Mutating a nanobody against a Limosilactobacillus SAP domain-containing protein

The surface this binder covers is a patch of helices and adjoining loops, where acidic side chains lie beside hydrophobic ones. It belongs to a SAP domain-containing protein from Limosilactobacillus, and the binder is a nanobody (VHH). All structures and binding effects here are model predictions, and experiments might show otherwise.

Target sequence: MKIPHTLSEFEQTYYYKTELVKLCRQLELPTSGTKAELNSYIRKYLNGTSATRIKPLRRKKRHHSLAYEEINLDTKLLDSGFSFNLEARKWFADYFGVKKFSFNKKMAIIKRKAETDHDTEMTVGDLILEMQNWDQSKLIYL

Starting nanobody: DVQLQESGGGLVQAGGSLRLSCAASGSILSFLRIGWWRQAPGKEREFVARIYMGLGPTLADSVKGRFTISIDSAENTLALQMNRLKPEDTAVYYCFARGNGKYWGQGTQVTVSS

Predicted structure:
């Protein structure tokens, strides 16, 4: 794939996301992320930033997905392999003593806030308590 | 405006015991979780033990079986009972609480001599 040598050359060409991944790979830049993220890596590189200084916004993706048995109250929400998946649903179902557990909007909001605040110390235990306090707060005010 | 104050640190020989205490200016039961972290010279701060309010305690693998964490609600204090202390347990121990914010104590020195 032809590599643009200047920022102007790069910006004059439309690239599909698959093409941006190829360019990043050829330039030894991060290859994972949104189209906007991949564009930003190439722009930084063409603007003079060394490839080794251009770090992925999600470089902690080295963590494997956690199995049910690996999840506990101290499991970190961020940078741990934890996600709202089938293994986590099974764990939460057992934790709450229910047959089926579904992640809800409250849990998504809490996890999103931890991501936004870079709260790398927030745990599954914190999520449970924040969710329970959410419902308790609603009950108090009703 | 929450204040945490540690006490009970000191010098102890290996195999000995210490009991750390953390006093809180507000109700300790109002936190989501409260616990202990420690930092040895030249090392990153590390988790020791915590209580998730209403869910129970968890401990770091390195201290399980030797340390016990508890809350005395009548005295409004958090305690860390440290038994069979090792030189590797030498650190500044910090009380930490999470609630509507994050609160750290000033720390208490624990030194374990061989």
């Amino acid at each position: 794939m032809k590599i643009p040598h200047t920022l102007s050359e790069f910006e004059q060409t439309y690239y599909y996301k698959t093409e941006l991944v190829k360019l990043c790979r050829q330039l030894e830049l991060p290859t994972s992320g949104t189209k906007a993220e991949l564009n930003s890596y190439i722009r930084k590189y063409l603007n003079g930033t060394s490839a080794t200084r251009i770090k992925p916004l999600r470089r902690k993706k080295r963590h494997h997905s956690l199995a049910y048995e690996e999840i506990n109250l101290d499991t970190k929400l961020l940078d741990s392999g934890f996600s709202f998946n089938l293994e986590a649903r099974k764990w939460f179902a057992d934790y709450f003593g229910v047959k089926k557990f579904s992640f809800n909007k409250k849990m998504a909001i809490i996890k999103r806030k931890a991501e936004t605040d870079h709260d790398t110390e927030m745990t599954v235990g914190d999520l449970i308590l924040e969710m329970q306090n959410w419902d308790q707060s609603k009950l108090i005010y009703l | 405006d929450v204040q945490l104050q540690e006490s009970g640190g000191g010098l102890v020989q290996a195999g000995g015991s210490l009991r750390l205490s953390c006093a809180a200016s507000g109700s300790i039961l109002s936190f989501l979780r409260i616990g202990w972290w420690r930092q040895a010279p030249g090392k990153e701060r590390e988790f020791v033990a915590r209580i998730y309010m209403g869910l129970g305690p968890t401990l770091a693998d390195s201290v399980k079986g030797r340390f016990t964490i508890s809350i005395d609600s009548a005295e409004n204090t958090l305690a860390l009972q440290m038994n069979r202390l090792k030189p590797e347990d030498t650190a500044v121990y910090y009380c930490f609480a999470r609630g509507n914010g994050k609160y750290w104590g000033q720390g208490t020195q624990v030194t374990v001599s061989s």

Residues are numbered sequentially along each chain, without an antibody numbering scheme. Every mutation is in the binder, and each mutant is compared with the parent, meaning the best design so far.

1. Would L55V leave the binder gripping the target any differently from the parent? Yes, it is predicted to bind far more weakly. Leu55, in CDR2, rests against the target's Leu73, Ile128 and Leu129, and with valine there the model finds no reliable pose. The shorter side chain may reach too little of this hydrophobic patch to hold this particular parent in place. Leucine stays.

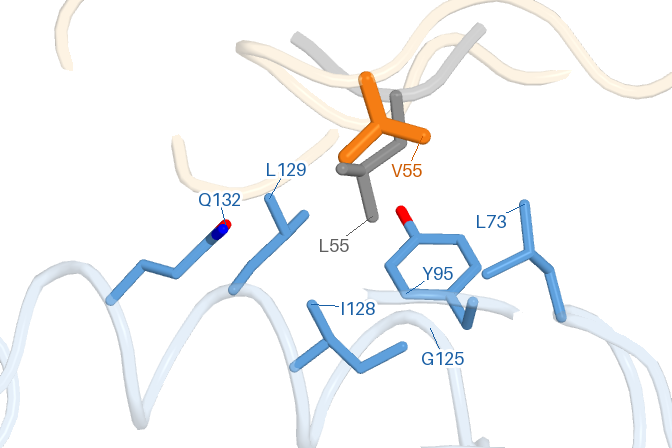
L55V near the target's Leu73, Ile128 and Leu129, with the old side chain gray, the new one orange and target residues blue. The close-ups each come from a single predicted structure, whose polar contacts are dashed; the text counts only contacts that most of the models share.

2. Quick check on M53I: gain, loss or wash? A predicted gain. Position 53, in CDR2, only grazes the target's Leu129 as either methionine or isoleucine, so the contacts do not explain the improvement. This mutant becomes the parent.

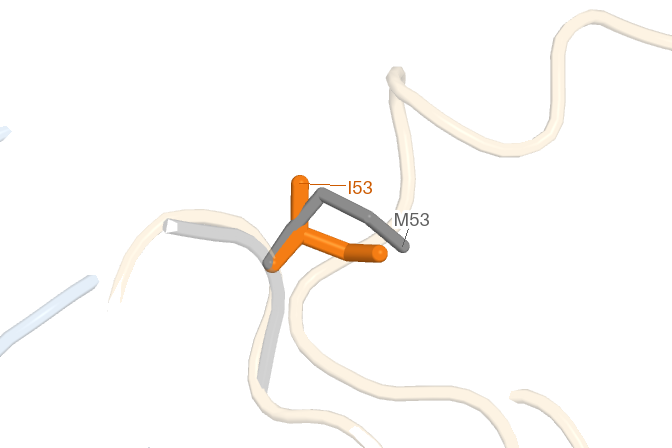
M53I, with no target residue close enough to be drawn.

3. What is the verdict on L55F: tighter, looser or the same? Much looser, by prediction. The parent's Leu55 lies against the target's Leu73, Gly125, Ile128 and Leu129, while the mutant cannot be placed with confidence. Phenylalanine is hydrophobic too, so its rigid, bulky ring is the likely difficulty. The mutation is dropped.

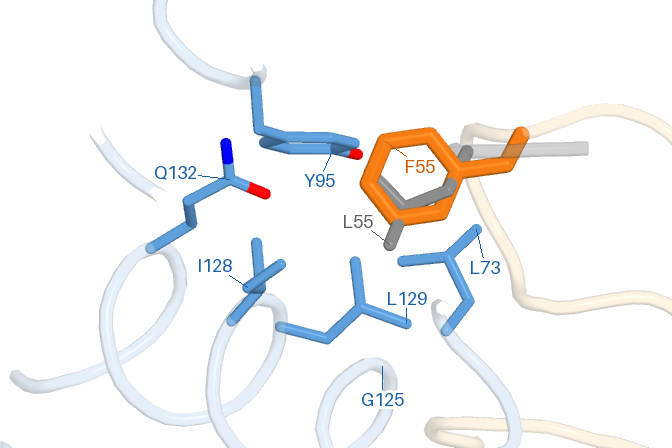
L55F beside the target's Leu73, Gly125, Ile128 and Leu129.

4. What happens to binding when the binder carries Y52F? Predicted binding deteriorates sharply. Tyr52, in CDR2, packs against the target's Leu73, Gly125 and Leu129, and hydrogen-bonds to Asp74, Thr123 and the Leu73 backbone. Phenylalanine keeps the ring but lacks the hydroxyl, and no dependable pose remains, which suggests that those hydrogen bonds anchor the loop. Tyrosine stays.

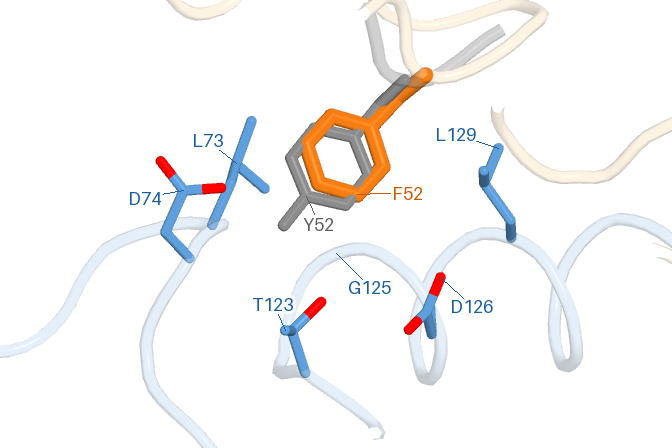
Y52F among the target's Leu73, Asp74, Thr123 and Leu129.

5. If R50I were the only difference from the parent, would binding remain the same? No, it is expected to fall steeply. Arg50, in CDR2, forms a salt bridge with the target's Asp74. Isoleucine has neither the charge nor the reach to replace it, a plausible reason why the model cannot settle on a pose. Arginine stays.

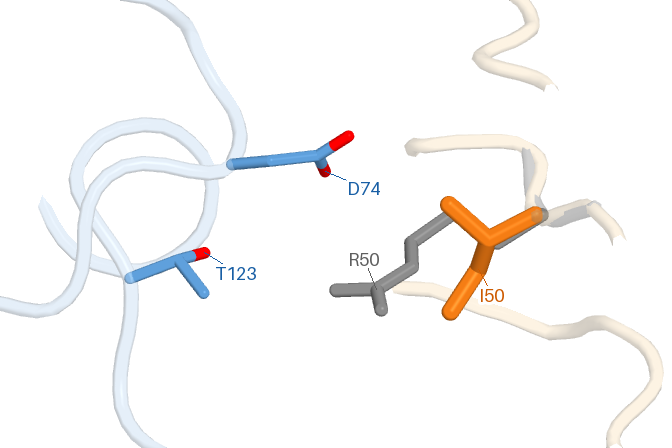
R50I near the target's Asp74 and Thr123, with the mutant laid onto the parent's pose.

6. Would L55I+R98F+K102T make the binder hold the target any differently? Yes, far more weakly in the model. In the parent's CDR3, Arg98 forms salt bridges with the target's Asp119 and Asp126, and Lys102 with Asp119. Phe98 lies against Asp119, Glu121, Met122 and Asp126 without offsetting any charge, and Thr102 merely brushes Glu121. Ile55 keeps the target's Leu73 and Leu129 but loses Gly125 and Ile128, while the binder's Thr58 lets go of Asp74. Removing positive charge from an acidic surface probably hurts, but the blame cannot be divided. None of these mutations is kept.

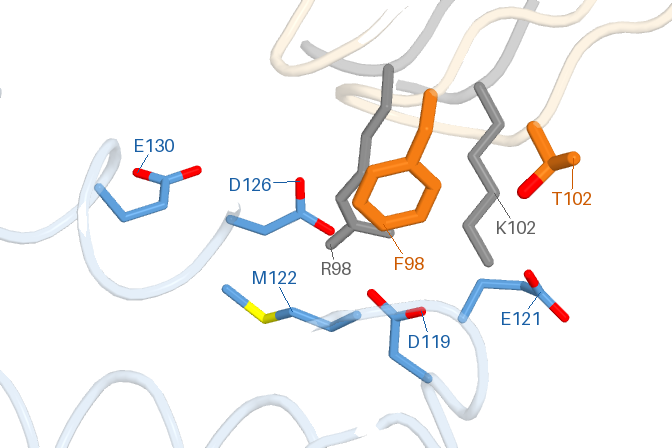
R98F+K102T facing the target's Asp119, Glu121, Met122 and Asp126.

7. Is L32M a gain, a loss or a wash? A gain, the model predicts. Leu32, in CDR1, packs against the target's Leu129 and Glu130, and methionine keeps both while also reaching Asp126. Its longer, flexible chain may follow this helix more closely. Met32 is carried forward.

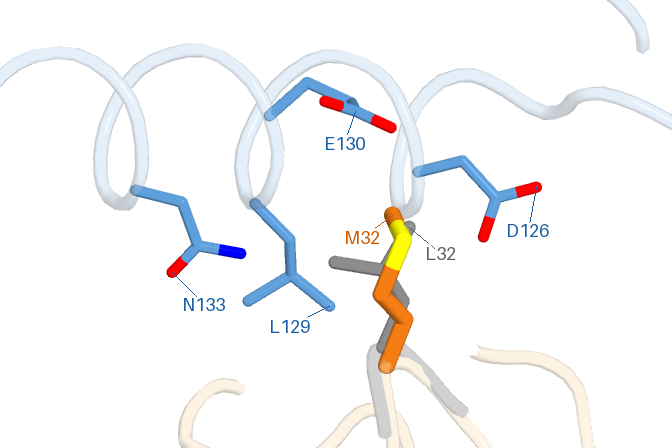
L32M against the target's Asp126, Leu129 and Glu130.

8. Does K102Y make binding tighter, looser or the same? Far looser, as computed. The salt bridge from Lys102 to the target's Asp119 gives way to a tyrosine that hydrogen-bonds to Asp119 and the Met122 backbone and packs against Asp119 and Glu121. The binder's Arg98 gains a salt bridge to Glu130, but Met32, Leu55 and Thr58 each lose some packing. The new contacts apparently cannot make up for the missing charge and the shifted fit. Lysine stays.

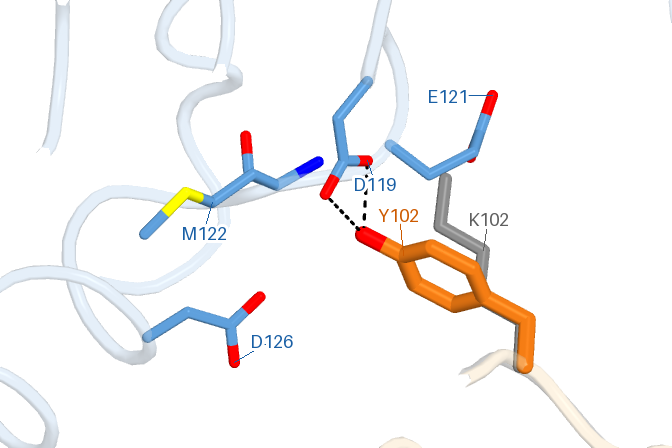
K102Y near the target's Asp119, Glu121 and Met122, with the parent laid onto the mutant's pose.

9. What does R33H do to binding? Binding is predicted to improve. Arg33, in CDR1, packs against the target's Asp126, forms a salt bridge with it and hydrogen-bonds to the Glu121 backbone. Histidine simply hydrogen-bonds to Asp126, and the binder's framework residue Phe47 now meets Asp74. A smaller polar side chain may let the binder seat better, even at the cost of a salt bridge. This mutant becomes the parent.

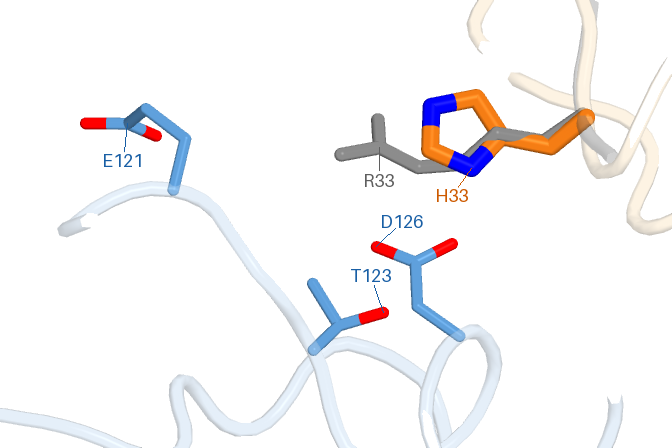
R33H beside the target's Glu121, Thr123 and Asp126.

10. With I53M as the only change, would binding remain the same? Yes, about the same by prediction. Either side chain only skims the target's Leu129. Since this reverses mutant 2 at no clear cost, isoleucine's earlier advantage seems to depend on the surrounding sequence. The parent keeps Ile53.

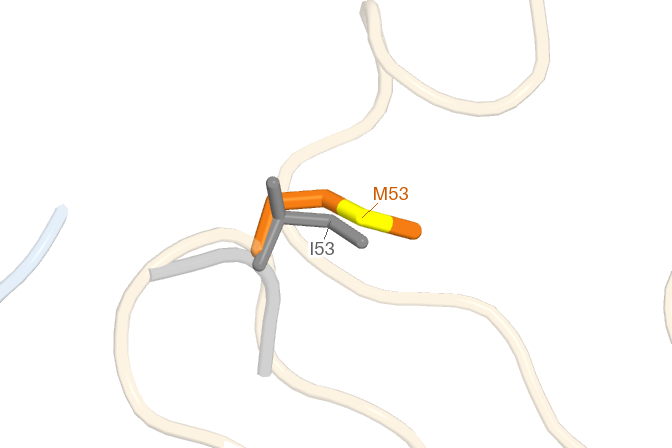
I53M, with no target residue near enough to appear.

11. Would N100G leave the binder attached any differently? No, predicted binding is essentially unchanged. Position 100, in CDR3, has no lasting contact with the target as asparagine or glycine, so removing the side chain sacrifices nothing evident. The parent stands.

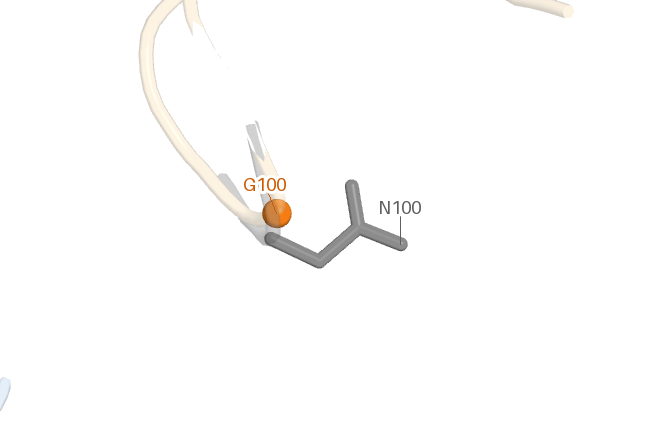
N100G, with no target residue within drawing range.

12. Quick check on M32K: gain, loss or wash? A large predicted loss. Lysine forms a salt bridge with the target's Glu130 but gives up methionine's packing on Asp126, Leu129 and Glu130. The binder's Lys102 also loses its salt bridge to Asp119. Despite the nearby acids, position 32 seems better used for covering Leu129 with a nonpolar chain. Methionine stays.

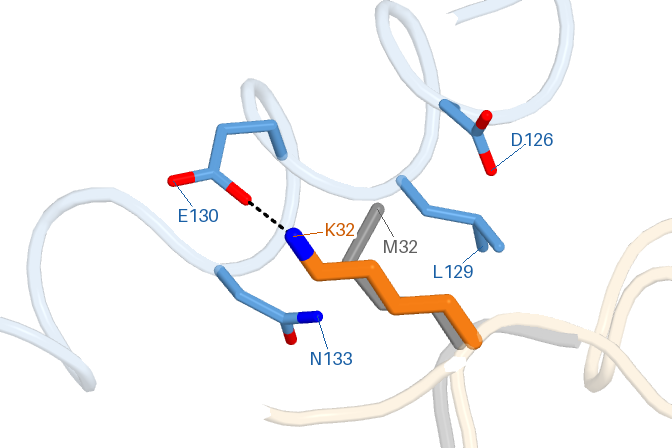
M32K beside the target's Asp126, Leu129 and Glu130.

13. What is the verdict on M32H+H33R+L55M: tighter, looser or the same? Much looser in the model. His32 still packs against the target's Leu129 and Glu130 and adds a hydrogen bond to Glu130, but loses Asp126. Arg33 recovers its earlier contacts with Asp126 and Glu121. Met55 keeps Leu73 and Leu129, trading Gly125 and Ile128 for Tyr95. The binder's Phe47 loses its packing on Asp74, and Thr58 its hydrogen bond there. Restoring arginine may contribute, given mutant 9, but no mutation is isolated here, and all are discarded.

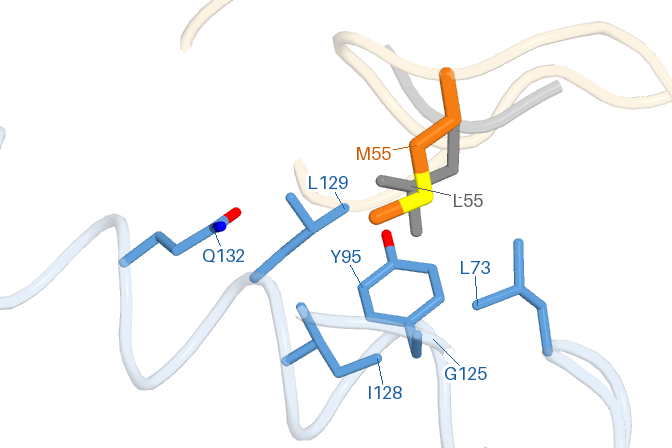
L55M near the target's Leu73, Tyr95, Ile128 and Leu129.

14. What happens to binding with H33S? It is expected to stay about level. Serine preserves the hydrogen bond to the target's Asp126, suggesting that the histidine ring is dispensable. The binder's Trp37 and Phe96 come against Glu121, and Tyr52 against Asp126, while Leu55 loses Gly125. With no net advantage, the parent keeps His33.

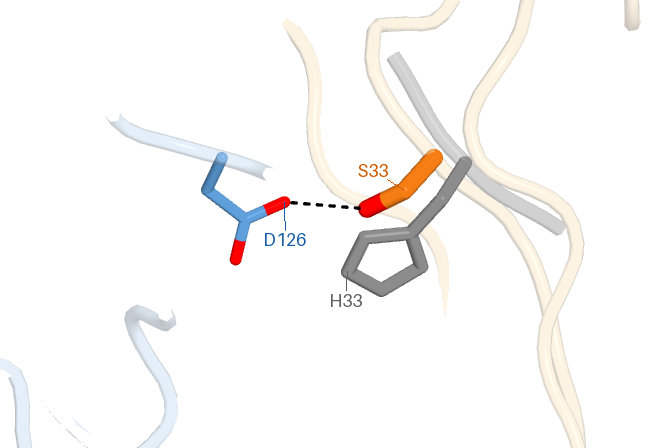
H33S next to the target's Asp126.

15. If L55A were the sole change, would binding hold steady? No, it is predicted to drop sharply. Leucine's contacts with the target's Leu73, Gly125, Ile128 and Leu129 give way to an uncertain pose. In this parent, a methyl group is probably too small to cover the patch. Leucine stays.

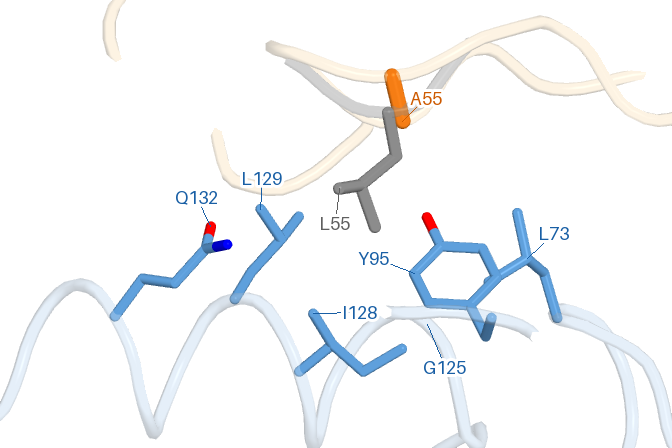
L55A near the target's Leu73, Ile128 and Leu129, with the mutant laid onto the parent's pose.

16. Would Y52N+L55Y+T58Y change how the binder holds the target? Yes, predicted binding is far weaker, with no trustworthy pose. These CDR2 mutations remove Tyr52's ring and hydroxyl, put an aromatic ring in place of Leu55, and replace Thr58, which packs against the target's Leu73 and Asp74 and hydrogen-bonds to Asp74. Earlier mutants make positions 52 and 55 both suspect, and T58Y cannot be judged separately. The parent is unchanged.

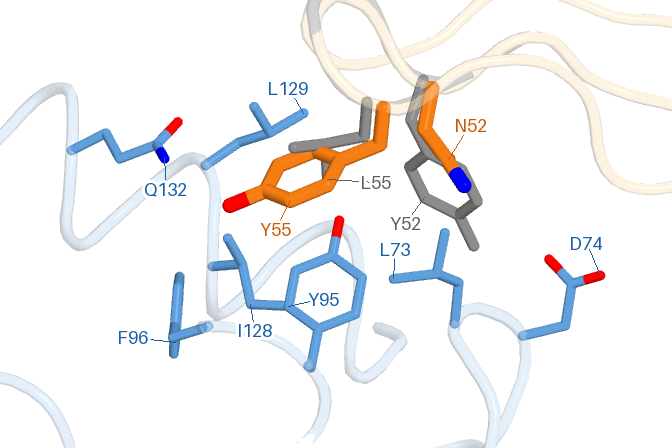
Y52N+L55Y near the target's Leu73, Asp74, Tyr95 and Leu129, with the mutant laid onto the parent's pose.

17. Is Y52K a gain, a loss or a wash? A heavy predicted loss, and the mutant has no convincing pose. Lysine could in principle pair with the target's Asp74, but it is unlikely to reproduce tyrosine's flat packing against Leu73, Gly125 and Leu129 together with its hydrogen bonds. Tyrosine stays.

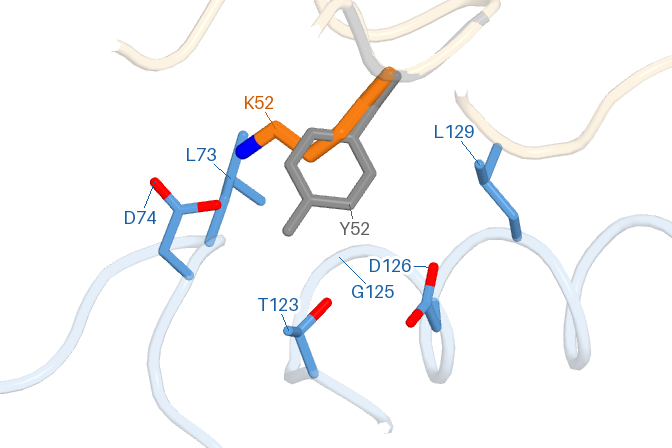
Y52K among the target's Leu73, Asp74, Thr123 and Leu129, with the mutant laid onto the parent's pose.

18. Does H33S+L55V+N100G make binding tighter, looser or the same? Tighter, by prediction. Ser33 keeps the hydrogen bond to the target's Asp126, Val55 only grazes Leu73, Tyr95 and Leu129, and Gly100 brushes Ile140. The binder's Met32 exchanges Asp126 and Glu130 for Asn133, Trp37 meets Glu121, Tyr52 gains Asp126, and Thr58 loses Leu73. H33S and N100G were each neutral alone, and L55V was very costly in the starting design, so no single mutation earns the credit. The binder may now sit in a way that depends less on position 55. All three are kept.

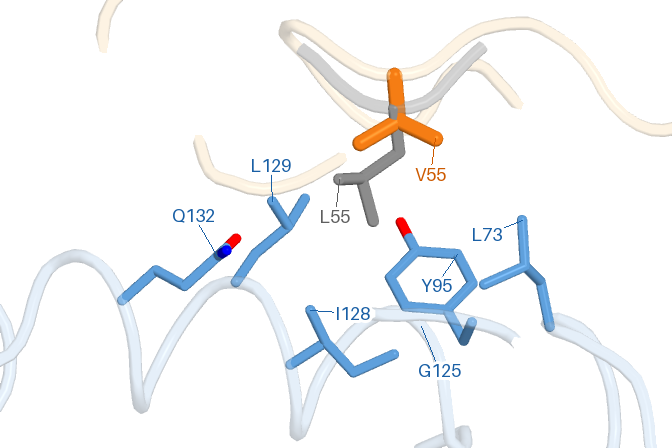
L55V near the target's Leu73, Tyr95, Ile128 and Leu129.

Mutant 18 is the best design overall. It differs from the start by L32M+R33S+M53I+L55V+N100G, has a confidently modelled interface and is predicted to bind far better.

Final nanobody: DVQLQESGGGLVQAGGSLRLSCAASGSILSFMSIGWWRQAPGKEREFVARIYIGVGPTLADSVKGRFTISIDSAENTLALQMNRLKPEDTAVYYCFARGGGKYWGQGTQVTVSS

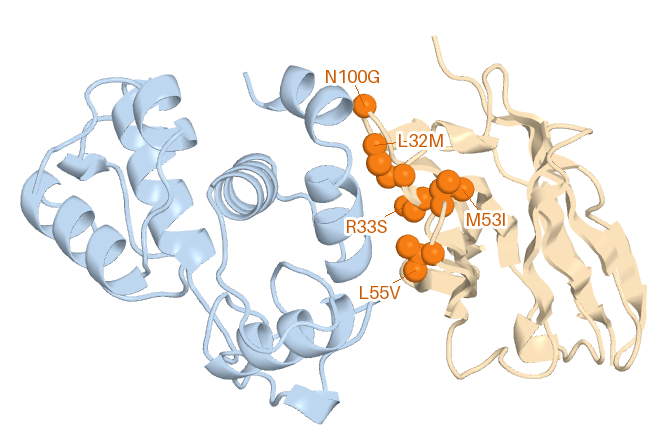
The whole final complex, with the target pale blue, the binder pale orange and the side chains that differ from the start as orange spheres.

The predictions favor a binder anchored around the target's Leu73 and Asp74. Tyr52 supplies both a ring and hydrogen bonds, Arg50 supplies a salt bridge, and Thr58 adds a hydrogen bond, though it is never tested alone. They also favor positive charge in CDR3, where Lys102 pairs with the target's Asp119 and Glu121, and Arg98, likewise not tested alone, with Asp119 and Asp126. In the final model, the binder's Trp37, Phe96 and Trp104 pack against Glu121, and Phe47 against Asp74.

In CDR1, the preference is for methionine at 32, covering the target's Leu129, and a compact hydrogen-bonding residue at 33, histidine or serine, facing Asp126. Position 55 favors a medium-sized aliphatic side chain: leucine beats every single replacement tried, and valine succeeds only alongside other mutations. Positions 53 and 100 contribute little direct contact.

The predictions argue against replacing Tyr52, removing the charge at 50 or 102, putting an aromatic ring or alanine at 55, and putting lysine at 32 merely because acids lie nearby.